# Side-chain changes in an antibody Fv designed against a Massilia OmpR/PhoB-type domain

Target sequence: MMGTMTRDERAGYTLSFADFDIEPRLRRLSRGGAVVRIGARAFDILWLLAEAPGQVLEHRYLLERAWAGRVVGEANLRVQIAALRRALDVEGVERYILNVPGRGYLLTAAVVRR

Starting Fv: VH: EVQLVESGGGLVKPGGSLKLSCTASGFTFSSSHMSWVRQTPEKRLEWVAFIFPKGGLTYYPDTVKGRFTISRDNAENTLYLQMSSLKSEDTAIYYCARDRNQYFDYWGLGTTLTVSS VL: DIQMTQSPSSLSASLGGRVTITCKASQDIDKEVAWYQHKPGKGPRLLIHYPSKLQPGIPSRFSGSGSGRDYSFSISNLEPEDVATYYCLQNLDGYSFGAGTKLELK

Here is the predicted structure of the unmutated complex.
């Protein structure tokens, strides 16, 4: 996955949706300029989802990519999704991360790459 | 004043088919995720189908996959559940539900399917 | 698959009293729970989600709490219209309902 995006990774790009900015090179999530602290696995999952907005990423795919080939159960993914939902929670706004029953997860917001 | 009104239930023999309908009003139907949820005679609630607002993405539990098809007509504000190869364990009250933030925040009154020989 | 074990299966209480219903998830669901009221001839009604947020129009005598795997739902000042079956739901991964609790008044 990462090998296909080498130019953008070296230059440092931003993935933005709503008031959130994801800066992969810095491994930083911010909202309106303020840092939002999340764990390393949660960040990797958010980054994967934001690279494929509106597309369902399967449980297995997320596990394989975010845990770098370690054998872990779906409970680990669920803990990270719950943490992301809390970190991205905006009062009065429908959640950005949806579960697709029996499949996996997706990011519902439009993402702009800069 | 969200309203969901199901119809099309009835008595069907095993192996038969039936199509349920749900007419929606009081909200922007075309922007909403929708589900079918059923209540068995044992009073258990079971999710049976999920559809995205545009209708192109649908999901089912293994118990009904391949036999049930959820669809929608956004111009008519109507949700459908096509059921085939029906089994006695499909006997239930079927509810149309709005799936908001993955909570079913509004439900219809239900329509009853009985599968009996 | 996340399983929700709901208890008790039924209970009986007096007008004006308080009852508590519990759901235990088979794994940590981090507050991703909802509670429904269901009366015969009607559709289920969403009361509470995440685990303490009341839906608009739901009286404050309904409450929810919990974390991790353990969640509780309570009704205080019981009224005749509270006679119903109550269900929990987890929505972190898939949809899993508890088996239900039938509430009756003495």
């Amino acid at each position: 996955m990462m090998g296909t995006m080498t130019r953008d990774e070296r230059a440092g790009y931003t993935l933005s949706f709503a008031d959130f900015d994801i800066e992969p090179r810095l491994r930083r999530l911010s909202r309106g300029g303020a840092v939002v602290r999340i764990g390393a696995r949660a960040f990797d999952i958010l980054w994967l989802l934001a690279e494929a907005p509106g597309q369902v990423l399967e449980h297995r795919y997320l596990l394989e990519r975010a845990w770098a080939g370690r054998v872990v159960g779906e409970a680990n993914l669920r803990v990270q999704i719950a943490a992301l939902r809390r970190a991205l929670d905006v009062e009065g706004v429908e959640r950005y991360i949806l579960n697709v029953p029996g499949r996996g997860y997706l990011l519902t917001a439009a993402v702009v790459r800069r | 004043e969200v309203q969901l009104v199901e119809s099309g239930g009835g008595l069907v023999k095993p192996g038969g088919s039936l199509k349920l309908s749900c007419t929606a009003s009081g909200f922007t139907f075309s922007s909403s995720h929708m589900s079918w949820v059923r209540q068995t005679p044992e009073k258990r609630l079971e999710w049976v189908a999920f559809i995205f607002p545009k209708g192109g993405l649908t999901y089912y539990p293994d118990t009904v996959k391949g036999r049930f098809t959820i669809s929608r007509d956004n111009a008519e504000n109507t949700l459908y559940l096509q059921m085939s190869s029906l089994k006695s364990e499909d006997t239930a009250i079927y509810y149309c539900a709005r799936d908001r933030n993955q909570y079913f925040d509004y439900w219809g009154l239900g329509t009853t399917l009985t599968v009996s020989s | 698959d996340i399983q929700m074990t709901q208890s008790p299966s039924s209970l009986s209480a007096s007008l004006g009293g308080r009852v508590t219903i519990t759901c235990k998830a088979s794994q940590d669901i981090d507050k991703e729970v909802a509670w429904y009221q269901h009366k015969p001839g009607k559709g289920p009604r969403l009361l509470i989600h995440y685990p303490s947020k009341l839906q608009p129009g739901i009286p404050s005598r309904f409450s929810g709490s919990g974390s991790g795997r353990d969640y509780s739902f309570s009704i205080s000042n019981l009224e005749p219209e509270d006679v119903a079956t109550y269900y929990c739901l987890q929505n972190l991964d898939g949809y899993s309902f508890g088996a239900g609790t039938k509430l009756e008044l003495k």

The target is an OmpR/PhoB-type domain-containing protein from Massilia. Binder residues carry the prefix H: (heavy chain) or L: (light chain), and target residues have no prefix. Numbering is sequential along each chain and follows no antibody scheme. Nothing here is measured: the structures are predicted, and every binding outcome is inferred from them.

The site spans a helical face bearing R78, A82, R85 and R86, a loop containing E94 and R95, and a strand region running from L98 through the turn at P101 to L106. The light chain covers most of the helical face, while the heavy chain lies mainly against the loop and strands. Each mutant is compared with its parent, the best design up to that point.

## Contacts around L98 and N99

H:Q102D greatly reduces predicted binding. In the parent, this CDR-H3 glutamine rests against L98 and N99 and hydrogen bonds to R85 and the N99 backbone. Aspartate is shorter and lacks the amide donor, so it may bridge these residues less well, although the mutant has no reliable pose in which to check this.

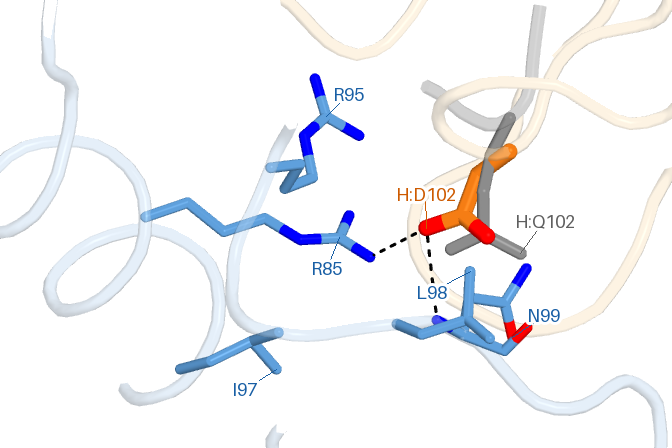
H:Q102D is shown near R85, L98 and N99, with the old side chain in gray, the new one in orange and target residues in blue. In every panel, a dashed line is a polar contact in that particular model; the text follows the consensus of the predictions, so the two can differ.

H:H33W is predicted to be strongly deleterious. The CDR-H1 histidine lies against L98, and with tryptophan the Fv cannot be placed with confidence. The larger indole may not fit the space that the imidazole occupies.

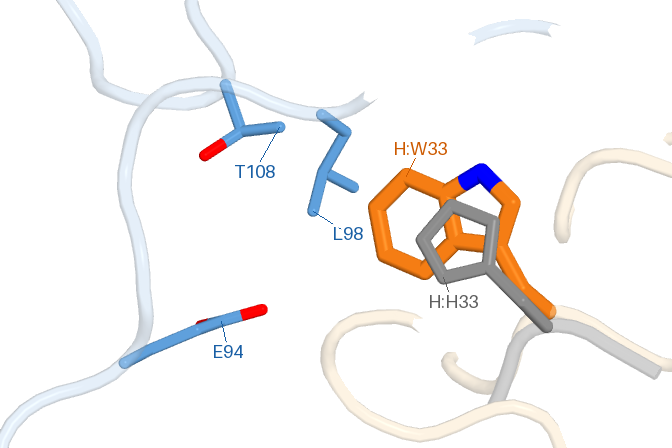
H:H33W is shown with E94, L98 and T108.

L:G94V ranks far below the parent. This CDR-L3 glycine hydrogen bonds to N99 through its backbone, and the mutant yields no dependable complex. A side chain here probably crowds the target or disfavors the loop conformation that presents the bond.

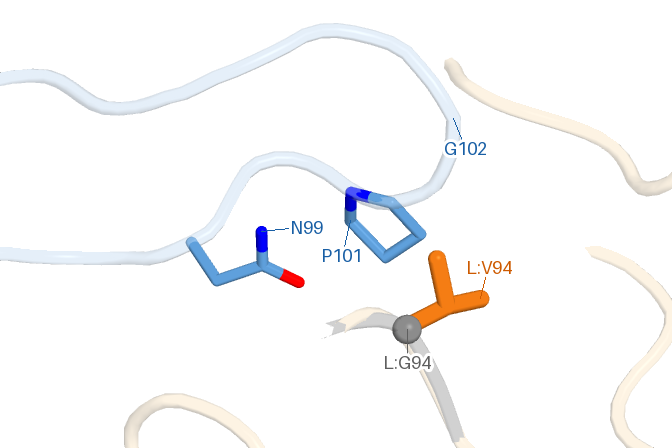
L:G94V is laid onto the parent's pose beside N99, P101 and G102.

## The helical face and the E94 loop

L:L92V is predicted to bind much worse. Leucine sits against R78 and A82 while its backbone hydrogen bonds to Y105. The mutant's pose is uncertain, but valine, being shorter and branched next to the backbone, plausibly fails to reach the same surface.

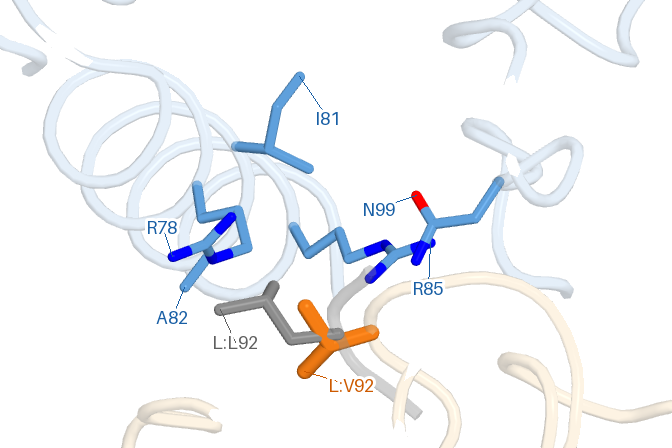
L:L92V appears with R78, I81, A82 and R85.

H:N101F is computed to be unfavorable. Asparagine contacts E94 and hydrogen bonds to the R95 backbone. Phenylalanine spreads over V93, E94 and R95 but gives up that bond, and the bond from L:D93 to N99 also disappears. The broader packing apparently does not repay the polar losses.

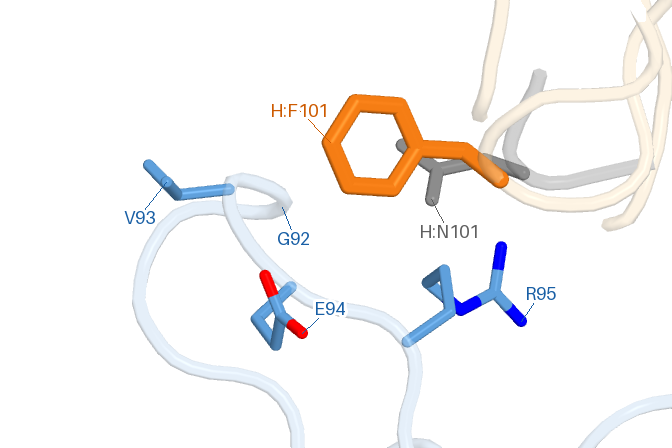
H:N101F is shown beside V93, E94 and R95.

With L:D93K, predicted binding is sharply reduced. The parent aspartate forms a salt bridge with R78 and hydrogen bonds to H59 and N99, though it also lies near the acidic E74. Lysine might complement E74, yet no convincing pose emerges, which suggests that the network around R78 matters more.

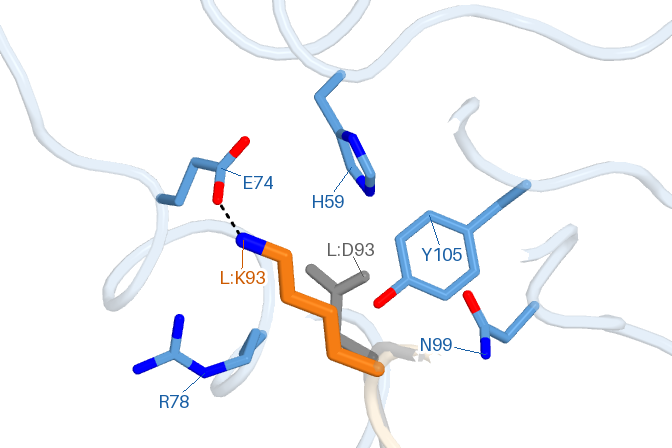
L:D93K is shown among H59, E74, R78 and N99.

H:R100Y improves predicted binding, and this mutant becomes the parent. Arginine only grazes E94, whereas tyrosine packs against it. Elsewhere, L:Q27 gains contact with A75, and L:E32 comes near the like-charged D89. The ring may offer the loop a firmer surface than the flexible arginine, whose charge was not engaged in a salt bridge with the target.

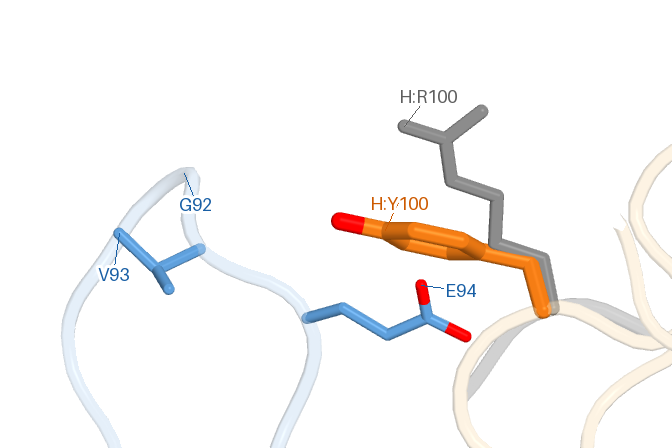
H:R100Y appears next to G92, V93 and E94.

## Polar contacts with R85 and R78

H:Q102D, now made in the parent carrying H:Y100, ranks lower. This time a pose is obtained, in which aspartate forms a salt bridge with R85 and keeps the contacts with L98 and N99. However, the hydrogen bonds from H:Y59 to R103 and from L:D93 to N99 are lost. Accommodating the shorter side chain may shift the rest of the interface enough to outweigh an attractive local charge pair.

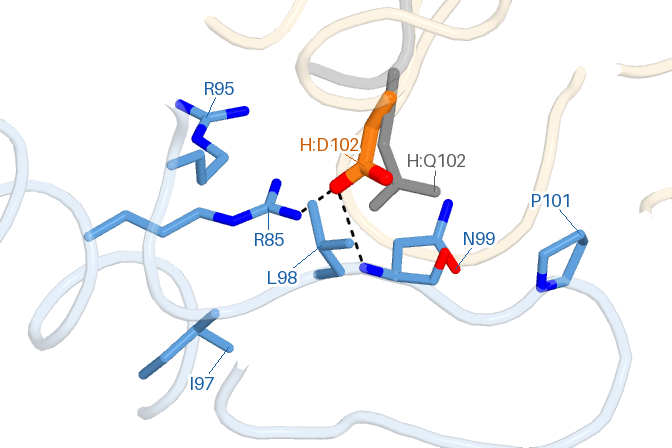
H:Q102D is shown with R85, L98, N99 and P101.

L:D93N is computed to be highly unfavorable. Aspartate packs against H59 and R78, pairs with the charge of R78, and hydrogen bonds to H59 and N99. Asparagine has nearly the same shape but no charge, and it leaves the binding mode unresolved. Together with the lysine mutant, this points to the negative charge as the important feature.

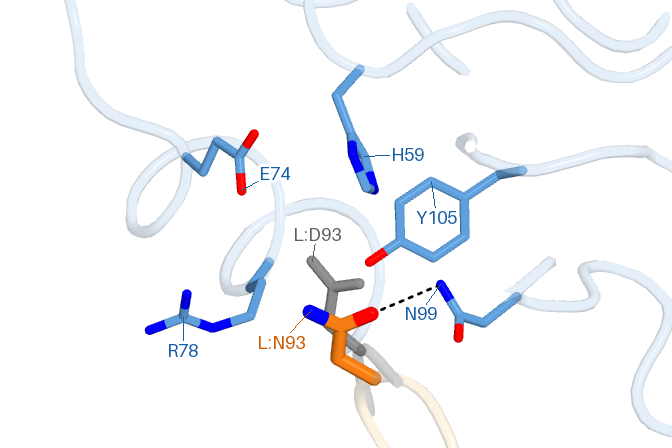
L:D93N appears with H59, E74, R78 and N99.

## The strand region and the interface margins

H:F52E ranks far lower than the parent. The CDR-H2 phenylalanine covers V100 and L106, and no trustworthy pose is found with glutamate. A carboxylate is costly to strip of water and would find little compensation on this nonpolar patch.

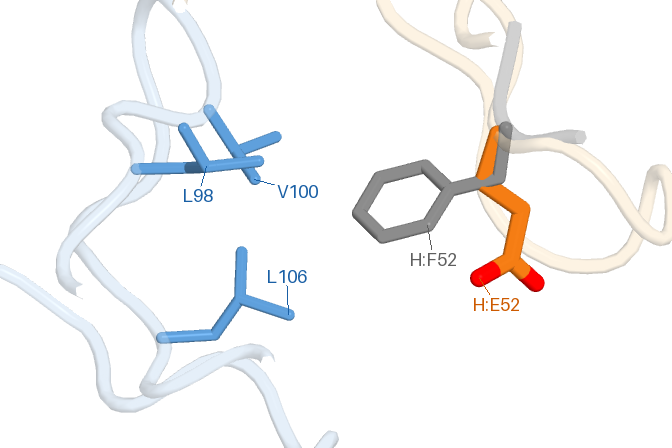
H:F52E is shown with L98, V100 and L106.

L:P51A is predicted to be beneficial and is carried forward with H:R100Y in the new parent. Neither proline nor alanine at this CDR-L2 position touches the target consistently, but L:L92 gains contact with I81. Removing the proline constraint may let neighboring loops settle differently, though direct contacts do not explain the gain.

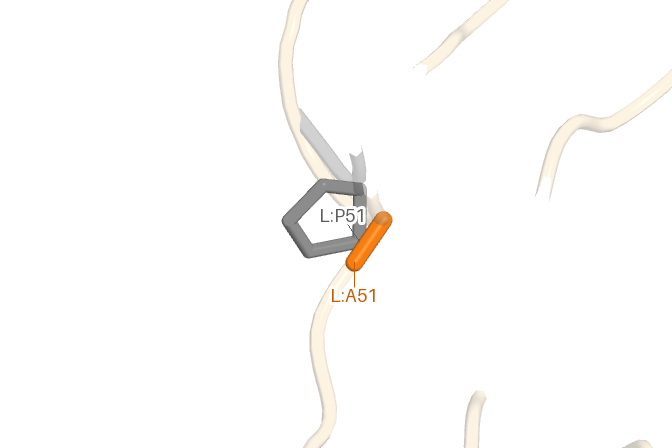
L:P51A is shown with no target residue near enough to be drawn.

L:G94E greatly reduces predicted binding. The parent's backbone bond to N99 cannot be assessed in the mutant, whose placement is uncertain. Since valine and glutamate fare similarly despite their different chemistry, the position probably depends on the small size or backbone freedom of glycine.

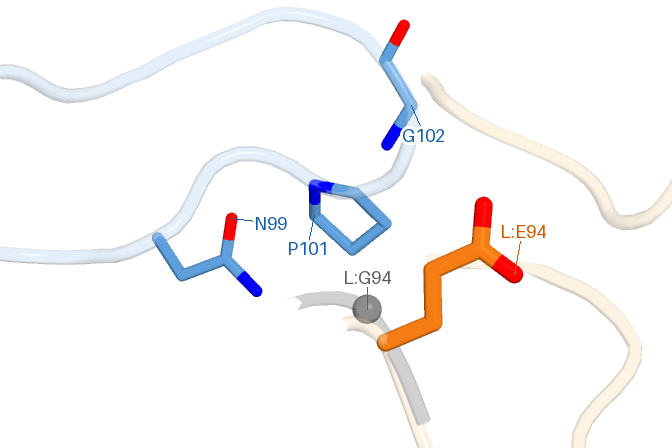
L:G94E appears beside N99, P101 and G102.

H:L57K is predicted to bind worse. Leucine has no persistent contact with the target, while lysine adds a hydrogen bond to the G54 backbone, and L:E32 is no longer close to D89. Both differences look helpful, so the contacts leave this result unexplained.

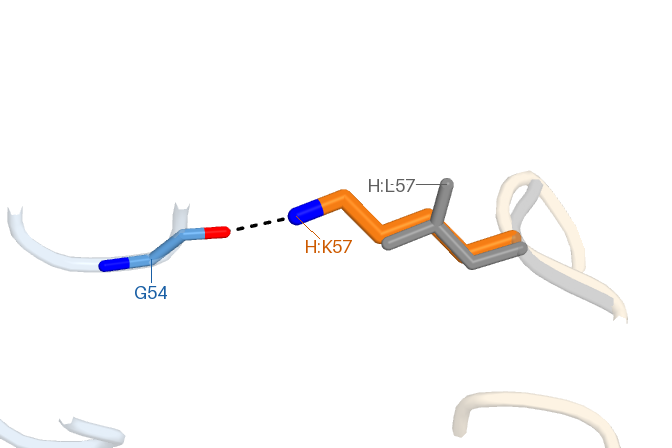
H:L57K is shown with G54.

## Light-chain packing around A82

L:L92I is predicted to be severely deleterious. Leucine in this parent contacts R78, I81 and A82, with its backbone bonded to Y105. Isoleucine retains only the R78 contact, and L:Q27 stops packing against A75 and R78. Like valine, isoleucine branches at the beta carbon, which suggests that the shape of leucine matters beyond its hydrophobicity.

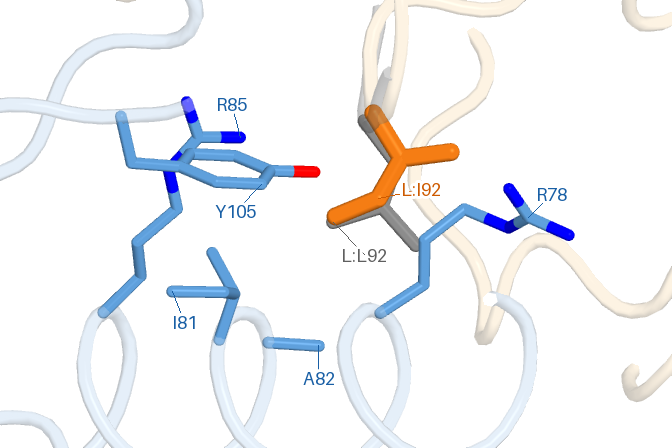
L:L92I is shown with R78, I81, A82 and Y105.

L:D30L ranks below the parent. The CDR-L1 aspartate lies against A82 and R86 and forms a salt bridge with the latter, whereas leucine contacts V79 and A82. H:H33 and H:N101 gain hydrogen bonds to E94, but H:N101 loses its backbone bond to R95, H:F52 leaves V100, and L:I2 leaves R78. Loss of the salt bridge is a likely cause, although its effect cannot be separated from this wider rearrangement.

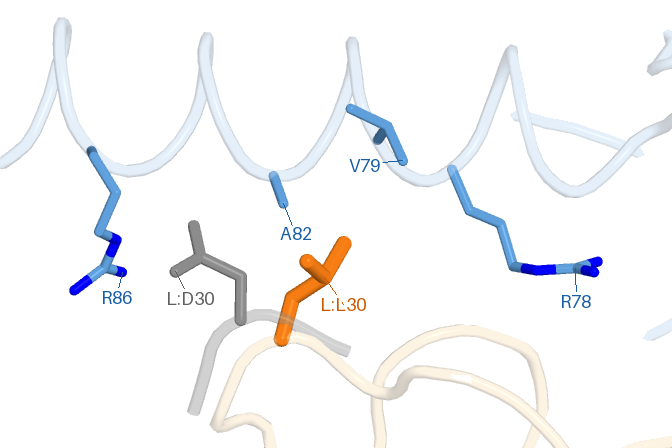
L:D30L appears with R78, V79, A82 and R86.

## Rings against L98 and P101

H:H33F is predicted to bind far worse. Phenylalanine touches L98 as histidine does, but H:Y100 loses its packing with E94 and H:N101 its bond to the R95 backbone. Taken with the tryptophan mutant, this suggests that a small, polar ring suits the position, perhaps by supporting the placement of CDR-H3.

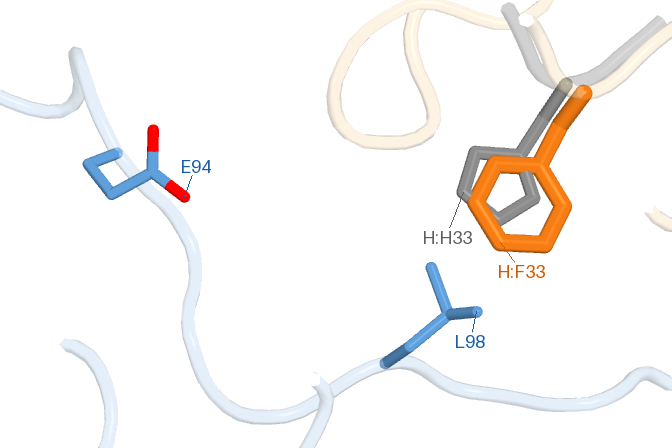
H:H33F is shown beside E94 and L98.

L:Y95E is computed to be strongly unfavorable. Tyrosine rests on P101, a common pairing of an aromatic face with a proline ring. The mutant gives no well-defined complex, plausibly because glutamate replaces that flat surface with a charge.

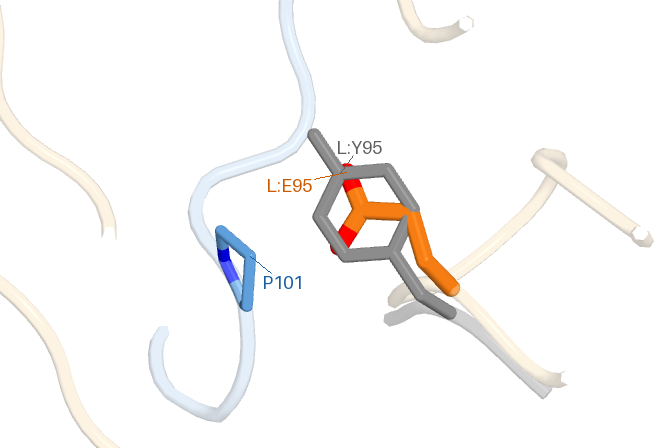
L:Y95E appears next to P101.

## The interface as a whole

The best design combines H:R100Y + L:P51A. It ranks far higher than the starting Fv, and its interface is predicted with moderate confidence.

Best Fv: VH: EVQLVESGGGLVKPGGSLKLSCTASGFTFSSSHMSWVRQTPEKRLEWVAFIFPKGGLTYYPDTVKGRFTISRDNAENTLYLQMSSLKSEDTAIYYCARDYNQYFDYWGLGTTLTVSS VL: DIQMTQSPSSLSASLGGRVTITCKASQDIDKEVAWYQHKPGKGPRLLIHYASKLQPGIPSRFSGSGSGRDYSFSISNLEPEDVATYYCLQNLDGYSFGAGTKLELK

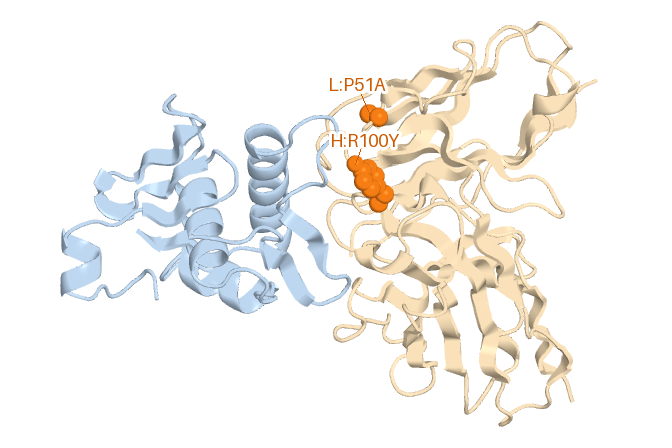
The whole complex is shown with the target in pale blue, the binder in pale orange and the side chains changed by H:R100Y + L:P51A as orange spheres.

On the helical face, the predictions favor acidic side chains opposite the arginines: L:D93 at R78 and L:D30 at R86. L:E32 likewise pairs with R85 and R95, although no mutant tests it. They also favor leucine at L:92 against I81 and A82, glycine at L:94 beside N99, and neutral amides at H:101 and H:102 that bond to the target backbone. The strand region is best served by rings, with H:H33 on L98, H:F52 on V100 and L106, and L:Y95 on P101.

The predicted gains come from positions that start with little or no target contact, through tyrosine at H:100 and alanine at L:51. The predictions argue against removing the acids that face R78 and R86, placing charge on the nonpolar patches, beta branching at L:92, and enlarging H:H33 or L:G94. A new salt bridge, hydrogen bond or packing contact is not enough to improve predicted binding, and should be weighed against what the rest of the interface loses.